Biochemist: The target is a MarR family transcriptional regulator from Halococcus: MSDVVELGVSLLANLDDDELDLATAIDRLETVTSDPHTTRTILDTAEKRGIIERADGRIRVRSGGFVRFERDVVTREGEFTCRRCGASITTGYFVQFDAGEHGPFGSSCIRKVIGRR

The starting antibody Fv, with heavy (HC) and light (LC) chains each numbered sequentially, is: VH: DVQLQESGPSLVKPSQTLSLTCSVTGDPNSDDFWSWIRKFPGNRLEYMGYVRAYGSSDYNPSLKSRISITRDTSKNQYYLDLNSVTTEDTATYYCANLANGYWGQGTLVTVSA VL: DIVLTQSPATLSVTPGNSVSLSCRASQSVDKNLHWYQQKSHESPRLLIKAASKLMSGIPSRFSGSGSGTDFTLSINSVETEDFGMYFCQQSDDEIPTFGGGTKLEIK

Folding the sequences together gives this model.
Amino acid sequence: MSDVVELGVSLLANLDDDELDLATAIDRLETVTSDPHTTRTILDTAEKRGIIERADGRIRVRSGGFVRFERDVVTREGEFTCRRCGASITTGYFVQFDAGEHGPFGSSCIRKVIGRR
Amino acid sequence: DVQLQESGPSLVKPSQTLSLTCSVTGDPNSDDFWSWIRKFPGNRLEYMGYVRAYGSSDYNPSLKSRISITRDTSKNQYYLDLNSVTTEDTATYYCANLANGYWGQGTLVTVSA
Amino acid sequence: DIVLTQSPATLSVTPGNSVSLSCRASQSVDKNLHWYQQKSHESPRLLIKAASKLMSGIPSRFSGSGSGTDFTLSINSVETEDFGMYFCQQSDDEIPTFGGGTKLEIK
């Protein structure tokens, strides 16, 4: 199992959303991987593990995980490109999952990737 | 060197769909973001949205009901469709990769009866 | 939306003199503020990234400063090629916004 697949599964396991469109989930997974085959593998693996359920173009998130910003998000100063929107930023936000670190993001984009309002 | 070139009609009638193409040449990075920005008469710039090489997109909320930004991976082309245009959509339209500071030359589109 | 207010709208200068252009954001953008130059019939040209980072190929007479809400583009000893429009752009919010511009013209 590649580190990229485990990172994508960790992202899905820690979404704030109870349910979301499959297209939205795929958009968030594109911050992890650019390969459609890997994206399919992430979704299949998460479903087999009971982390998500897929029906009618929607995903129900069945895990109880979530991101706690004070504990699970670190910031770094540097020169970054946001993985969600491509913005040039000097403070990168990185989510810490058991499977690894995911980022960088801008402060608004990290909230959207994890489903936080 | 990456180069961007806009193409499409220079005149569109109200209520029609404005359709533009951005052709990217050189050696573009597959992870790049391709944006559309427009410049109104009076020099106001407005970010319209982006598409990634894999099709992920997001749009300025002010346009979200009538905009689509898409791609053709086989041609290195990126498309803007803006539905139901009015004279207020008259502007110079640019495609851009903002992270690297690459902009096309721009194409003036006039919306007029 | 983050509103960027540029001042002055027009700045007249004799070549050889120095100028400063202001950009004020309606809320903090940290250092996520960029400066562009646009001359007549040309595309915008990125001058300064991240408030103060001079882009490769841009003359050293250009400099940027600021953080949060107040930003300045400085041009030391203006040359005739510098006349044109200058825009700031923020990238702190997911939807970038641009300032209204400052026109730099010969006095």

Structural biologist: Every structure and outcome here is computed, not measured, with effects taken from comparing the scores of predicted interfaces.

Biochemist: What happens in step 1, with HC Y54T/LC N32Y?

Structural biologist: The pair is inferior by the score to the start. It removes an aromatic ring from CDR-H2 and adds one to CDR-L1. Neither design has a reliable pose on the target, so contacts cannot explain the difference. The start remains the working design.

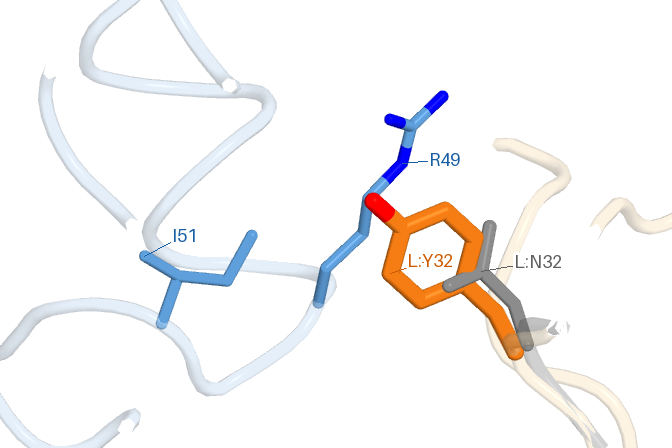
LC N32Y with target Arg49 and Ile51, the old binder laid onto the new pose; in close-ups the old side chain is gray, the new one orange and target residues blue. Dashes in these pictures mark polar contacts in a single prediction; the text goes by what most predictions agree on, which may be fewer bonds.

Biochemist: Step 2 is LC D30Y/E94T. How does it fare?

Structural biologist: It is inferior by the score. CDR-L1 and CDR-L3 each lose a negative charge, and the binder's placement stays uncertain.

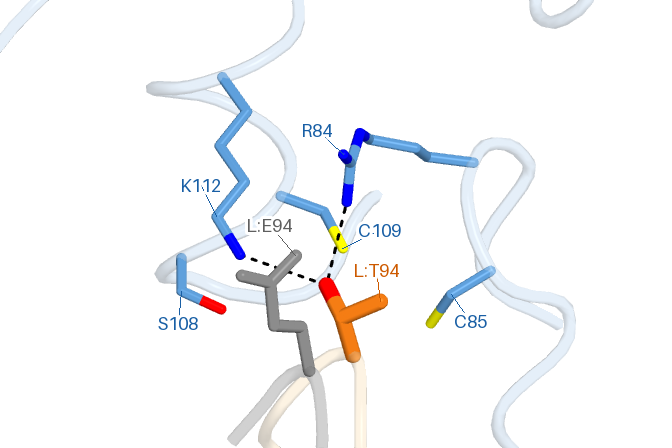
LC E94T with target Arg84, Cys85 and Lys112.

Biochemist: And HC S56R in step 3?

Structural biologist: By the score, it is inferior. A small hydroxyl side chain in CDR-H2 becomes long and positive, with no dependable pose to show what it meets.

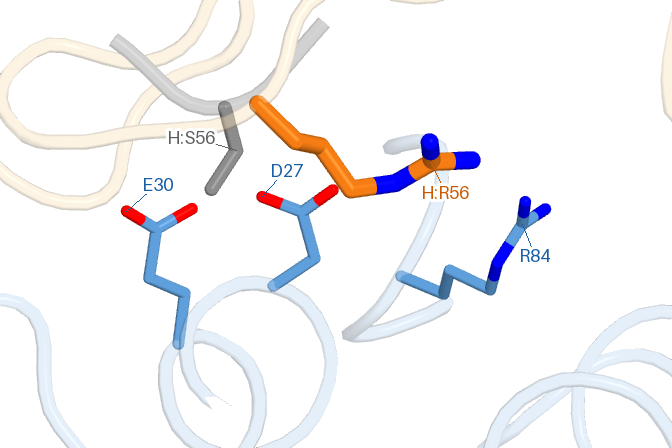
HC S56R with target Asp27, Glu30 and Arg84.

Biochemist: What about step 4, HC D58Y/LC E94Q?

Structural biologist: That combination is inferior by the score. It neutralizes one acid in CDR-H2 and another in CDR-L3, and the docking remains unresolved.

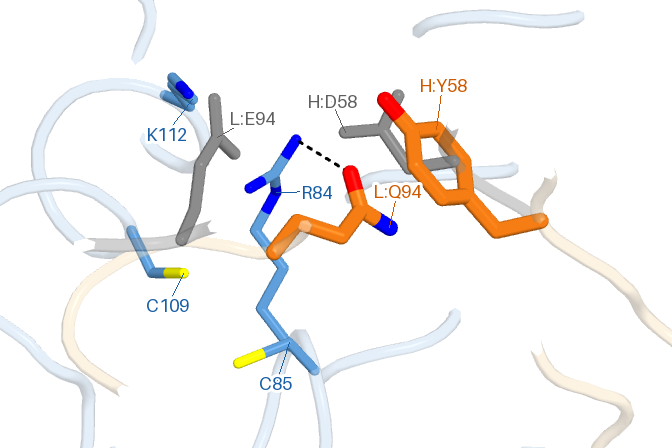
HC D58Y/LC E94Q with target Arg84, Cys85 and Lys112.

Biochemist: Step 5 brings HC R52W/S56H. What comes of it?

Structural biologist: The result is inferior by the score. CDR-H2 gains two rings and loses an arginine's charge, without settling into a trustworthy pose.

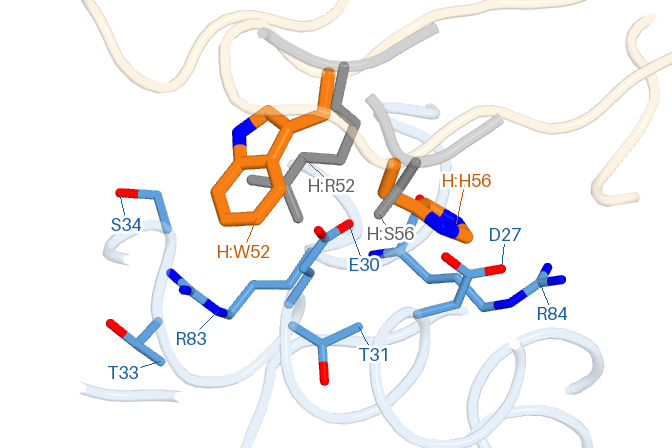
HC R52W/S56H with target Asp27, Glu30, Arg83 and Arg84.

Biochemist: How does LC K53H/S91T do in step 6?

Structural biologist: It comes out inferior by the score. Histidine is shorter and less often charged than the CDR-L2 lysine, while threonine adds a methyl group in CDR-L3. I cannot assign contacts to either.

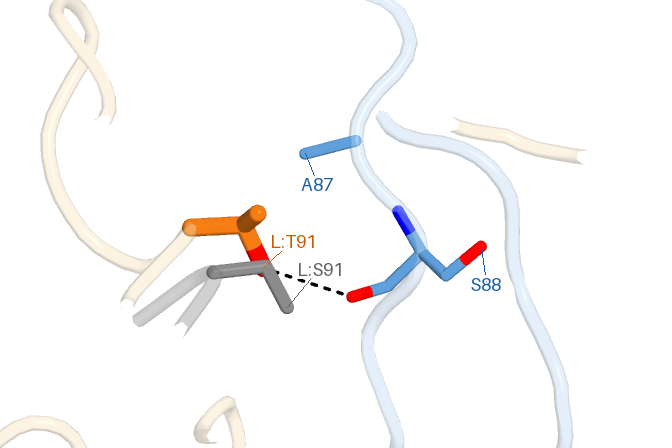
LC S91T with target Ala87 and Ser88.

Biochemist: And step 7, HC Y54S/LC N32D?

Structural biologist: This variant is inferior by the score. A CDR-H2 ring gives way to a small polar side chain, and a CDR-L1 amide becomes an acid. The pose is still in doubt.

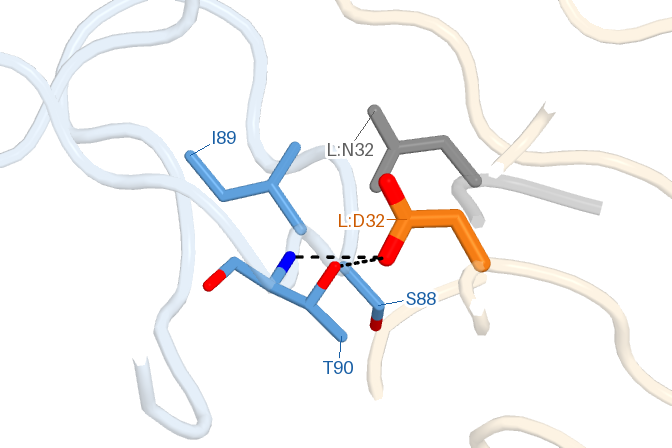
LC N32D with target Ser88, Ile89 and Thr90.

Biochemist: Step 8 is LC D93L/E94G. What is the outcome?

Structural biologist: By the score it is inferior. Two neighbouring CDR-L3 acids become a hydrophobic residue and a flexible one, and no clear interface emerges.

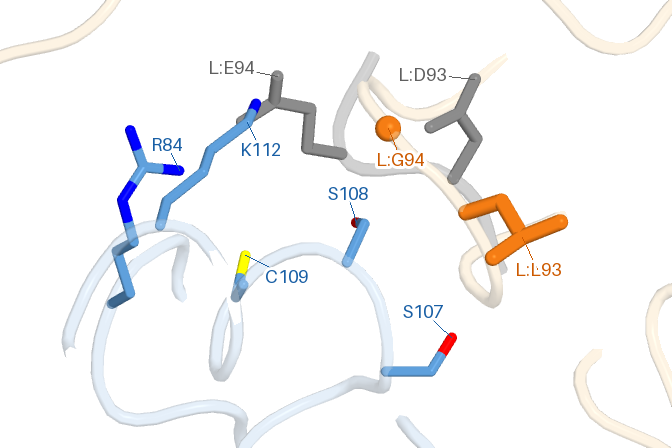
LC D93L/E94G with target Arg84, Ser108 and Lys112.

Biochemist: What does HC A99L/LC D93L give in step 9?

Structural biologist: A design that is inferior by the score. Leucine makes both CDR3 loops more hydrophobic but yields no reliable placement. The working design is still the start.

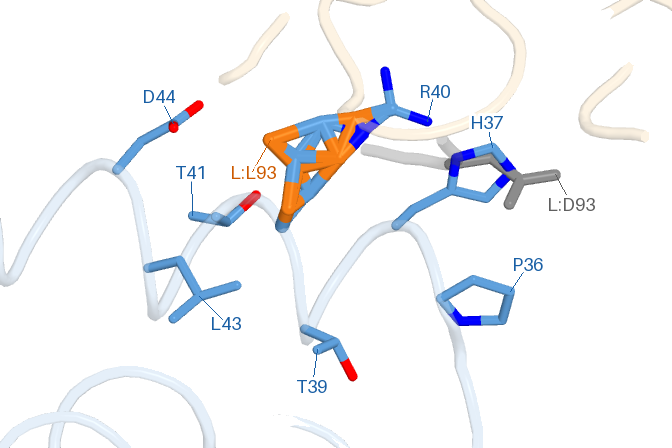
LC D93L with target His37, Arg40 and Leu43, the old binder laid onto the new pose.

Biochemist: How about HC D32K in step 10?

Structural biologist: It is superior by the score and becomes the working design. The binder now has a well-defined pose, although the new lysine in CDR-H1 makes no consistent contact with the target. Reversing the charge may alter the loop's shape or the surrounding electrostatics, but that is inference; its own contacts do not explain the gain.

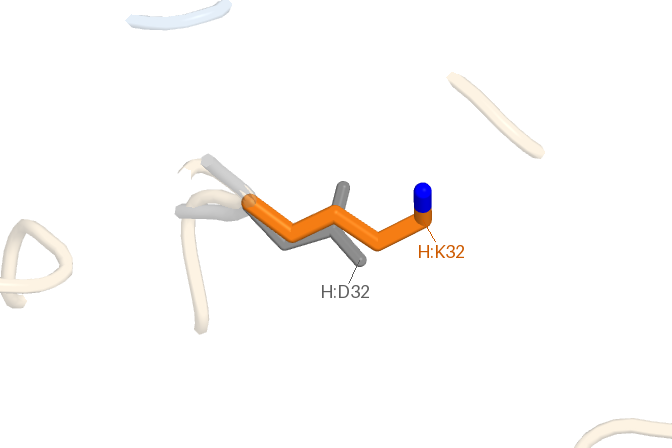
HC D32K, with no target residue near enough to draw.

Biochemist: Step 11 applies LC N32D to that design. What follows?

Structural biologist: It is far inferior by the score. LC Asn32 rests against target Ile89 and hydrogen-bonds to both the backbone and side chain of Thr90. With aspartate, the whole pose becomes uncertain. The shapes are similar, so the added charge or lost hydrogen-bond donor may be poorly tolerated in this particular background. We keep asparagine.

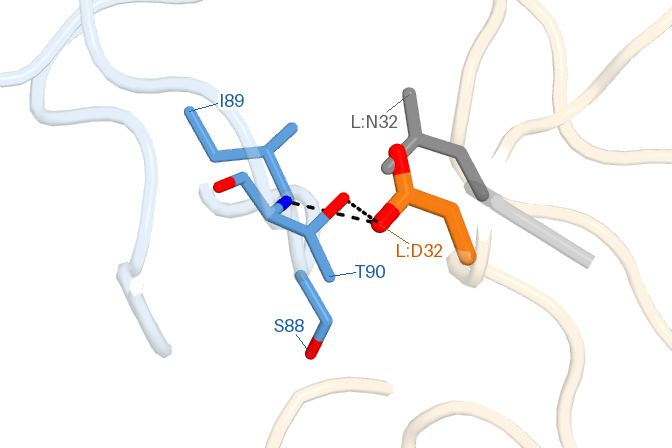
LC N32D with target Ser88, Ile89 and Thr90.

Biochemist: And HC F33Y/LC D30Q in step 12?

Structural biologist: The pair is inferior by the score. HC Phe33, in CDR-H1, lies against target Arg84, Cys85 and Gly86, where a loop runs into a strand, while LC Asp30 has no lasting contact. The variant loses the defined pose. Tyrosine's hydroxyl might crowd that patch, but I cannot separate the two mutations.

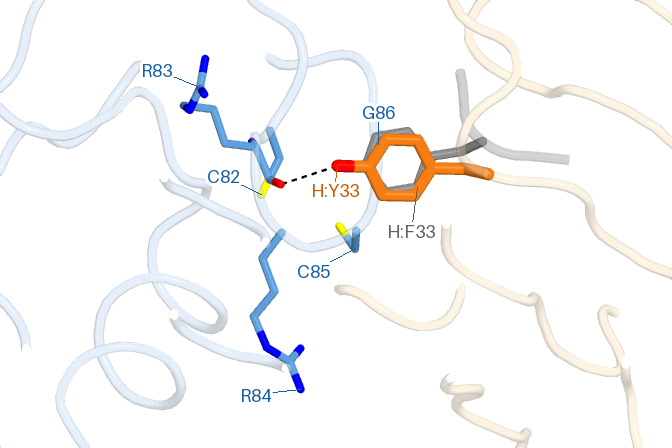
HC F33Y with target Arg84, Cys85 and Gly86.

Biochemist: Step 13 is HC A99L/LC D93H. How does it compare?

Structural biologist: By the score, it is far inferior. HC Ala99 only grazes target Thr81, Gly86 and Ser88, all in strands, and LC Asp93 brushes Ser108 in a helix. After the change there is no dependable pose. Leucine may need more room than those strands allow, though either mutation could be responsible.

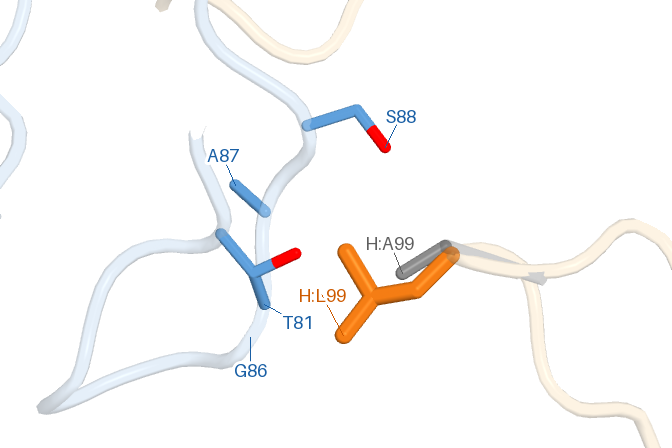
HC A99L with target Thr81, Gly86 and Ser88, the variant laid onto the earlier design's pose.

Biochemist: What happens with HC F33I/S56A in step 14?

Structural biologist: It is inferior by the score. Isoleucine keeps only target Cys85 from the patch that phenylalanine covers. HC Ser56 hydrogen-bonds to target Asp27, which alanine reaches through its backbone instead. HC Arg52 gains a salt bridge to Asp27, and HC Ala53 a backbone hydrogen bond to target Glu30. Those additions apparently do not offset losing the flat ring, the hydroxyl, or both.

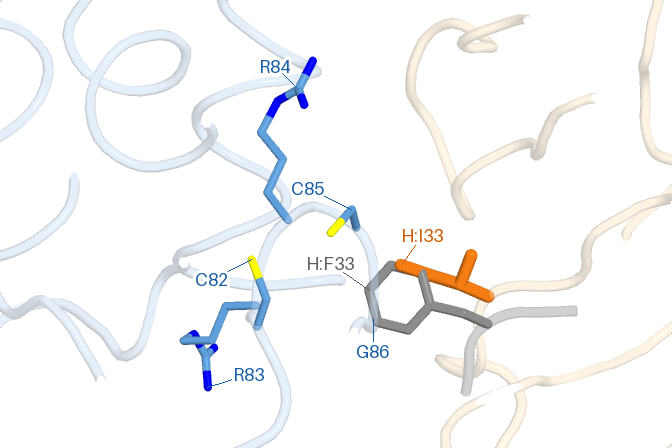
HC F33I with target Arg84, Cys85 and Gly86.

Biochemist: Step 15 puts HC S56R into the current working design. What is the result?

Structural biologist: It is far inferior by the score. Serine's hydrogen bond to target Asp27 gives way to an unresolved pose. Arginine would seem a natural partner for an acidic helix, but it may be too long for this spot. Every replacement of this serine so far, alone or paired, fares worse, which suggests that a small hydroxyl side chain fits best.

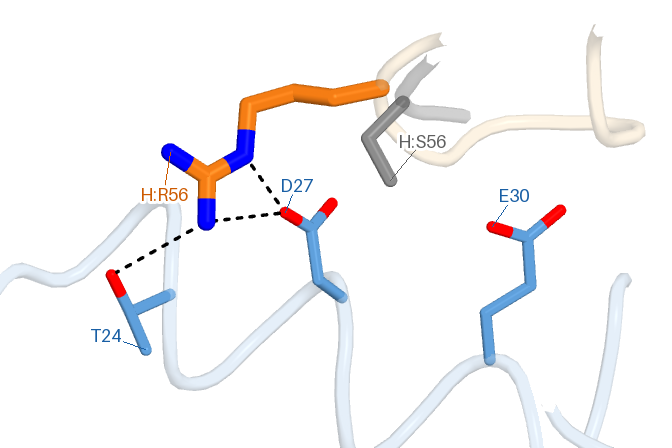
HC S56R with target Thr24, Asp27 and Glu30.

Biochemist: And HC L98G in step 16?

Structural biologist: That mutation is far inferior by the score. HC Leu98 has no persistent target contact, yet with glycine the placement becomes unreliable. Contacts do not account for this. Leucine may support the short CDR-H3 loop, which glycine would leave more flexible.

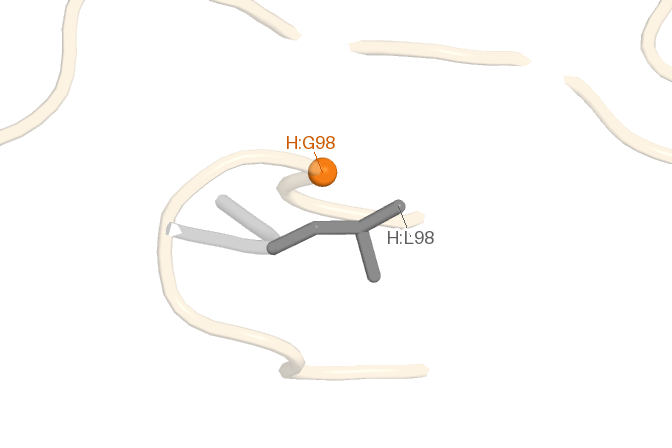
HC L98G, with no target residue near enough to draw.

Biochemist: How does step 17, HC Y54G/LC N32D, turn out?

Structural biologist: It is superior by the score, and both mutations enter the working design. HC Tyr54 leans on target Ser34, whereas glycine makes a backbone hydrogen bond to Glu30 in the target's helix. LC Asp32 retains asparagine's packing on Ile89 and both hydrogen bonds to Thr90.

Nearby, HC Arg52 now packs against target Glu30, forms a salt bridge with it and hydrogen-bonds to the backbone of Arg83. It gives up a backbone bond to target Arg84, but also escapes that residue's like charge. LC Glu94 stops packing on target Cys85.

Since LC N32D alone does so poorly in step 11, glycine makes the difference between those two variants, perhaps by letting CDR-H2 settle against the helix. Whether aspartate helps alongside it is unknown.

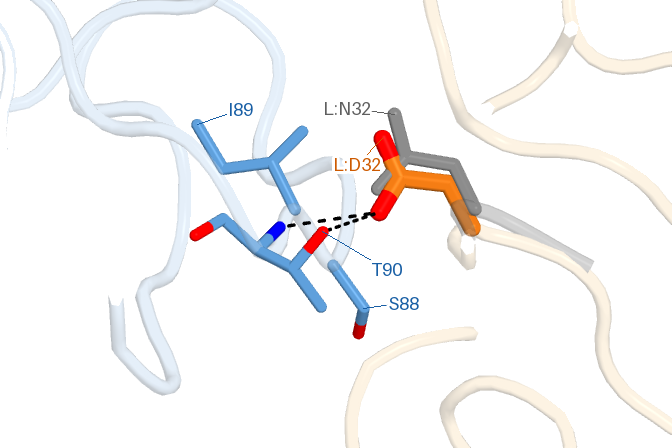
LC N32D with target Ser88, Ile89 and Thr90.

Biochemist: What about HC S57R/LC D92F in step 18?

Structural biologist: By the score the pair is superior, so it is carried forward. HC Ser57 has no regular contact, and arginine there only skims target Asp27. LC position 92, in CDR-L3, makes no steady contact with either side chain. Elsewhere, HC Asp31 gains a hydrogen bond to target Ser34 but approaches the like charge of Glu30. HC Arg52 loses its Glu30 salt bridge and nears target Arg83, also a like charge. These mixed changes do not explain the gain, and neither mutation can take the credit alone.

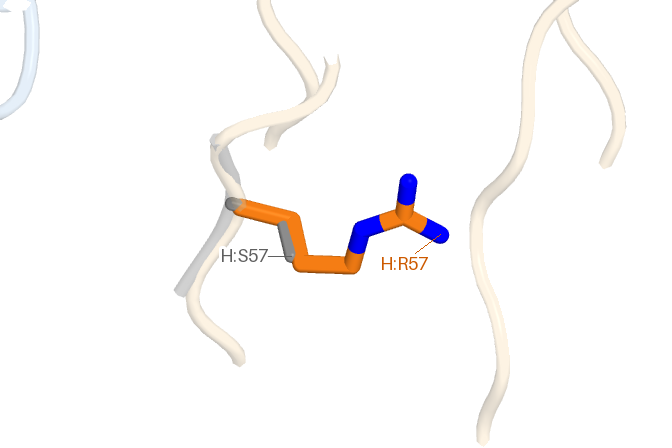
HC S57R, with no target residue near enough to draw.

Biochemist: Which design is best overall?

Structural biologist: The one from step 18, carrying HC D32K/Y54G/S57R and LC N32D/D92F. It is far superior by the score to the start and has a confidently predicted interface, though whether it really binds is unknown.

Its sequence is: VH: DVQLQESGPSLVKPSQTLSLTCSVTGDPNSDKFWSWIRKFPGNRLEYMGYVRAGGSRDYNPSLKSRISITRDTSKNQYYLDLNSVTTEDTATYYCANLANGYWGQGTLVTVSA VL: DIVLTQSPATLSVTPGNSVSLSCRASQSVDKDLHWYQQKSHESPRLLIKAASKLMSGIPSRFSGSGSGTDFTLSINSVETEDFGMYFCQQSFDEIPTFGGGTKLEIK

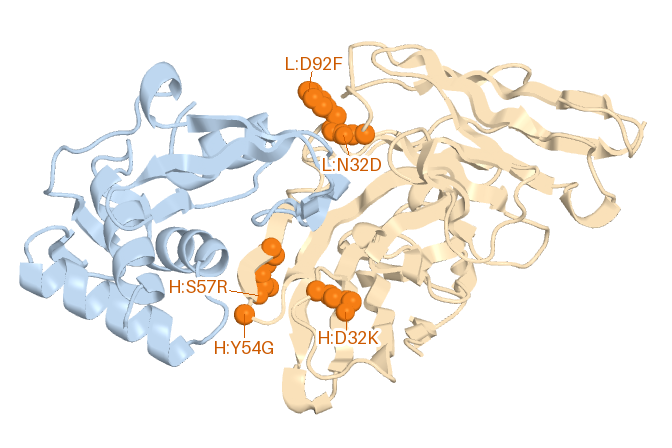
The whole final complex, with the target pale blue, the binder pale orange and side chains that differ from the start as orange spheres.

Biochemist: So what does this target want from a binder?

Structural biologist: The predictions favor a flat hydrophobic ring at HC Phe33, covering target Arg84 through Gly86. Beside it, HC Tyr50 packs on Cys85 and hydrogen-bonds to the Arg84 backbone.

Against the acidic helix bearing Asp27 and Glu30, they favor small residues. HC Gly54 offers its backbone to Glu30, and HC Ser56 touches both acids and hydrogen-bonds to Glu30. The long HC Arg52 spans the backbones of Glu30 and Arg83, while HC Asp31 bonds to Ser34.

The target's exposed charges meet opposite ones in the model: HC Asp58 and LC Glu94 pair with Arg84, LC Glu94 also with Lys112, and LC Lys53 with Glu79. Those binder residues are mutated only in pairs and before a pose emerges, so their individual worth is uncertain. Along target Ser88 through Thr90, compact polar side chains, LC Ser91 and Asp32, supply the hydrogen bonds.

The predictions also favor lysine over aspartate at HC 32, and keeping HC Leu98, although neither shows a steady target contact when mutated. They argue against arginine at HC 56, glycine at HC 98 and LC N32D without HC Y54G. More tentatively, since the evidence comes from paired mutations, they argue against replacing HC Phe33 or enlarging HC Ala99.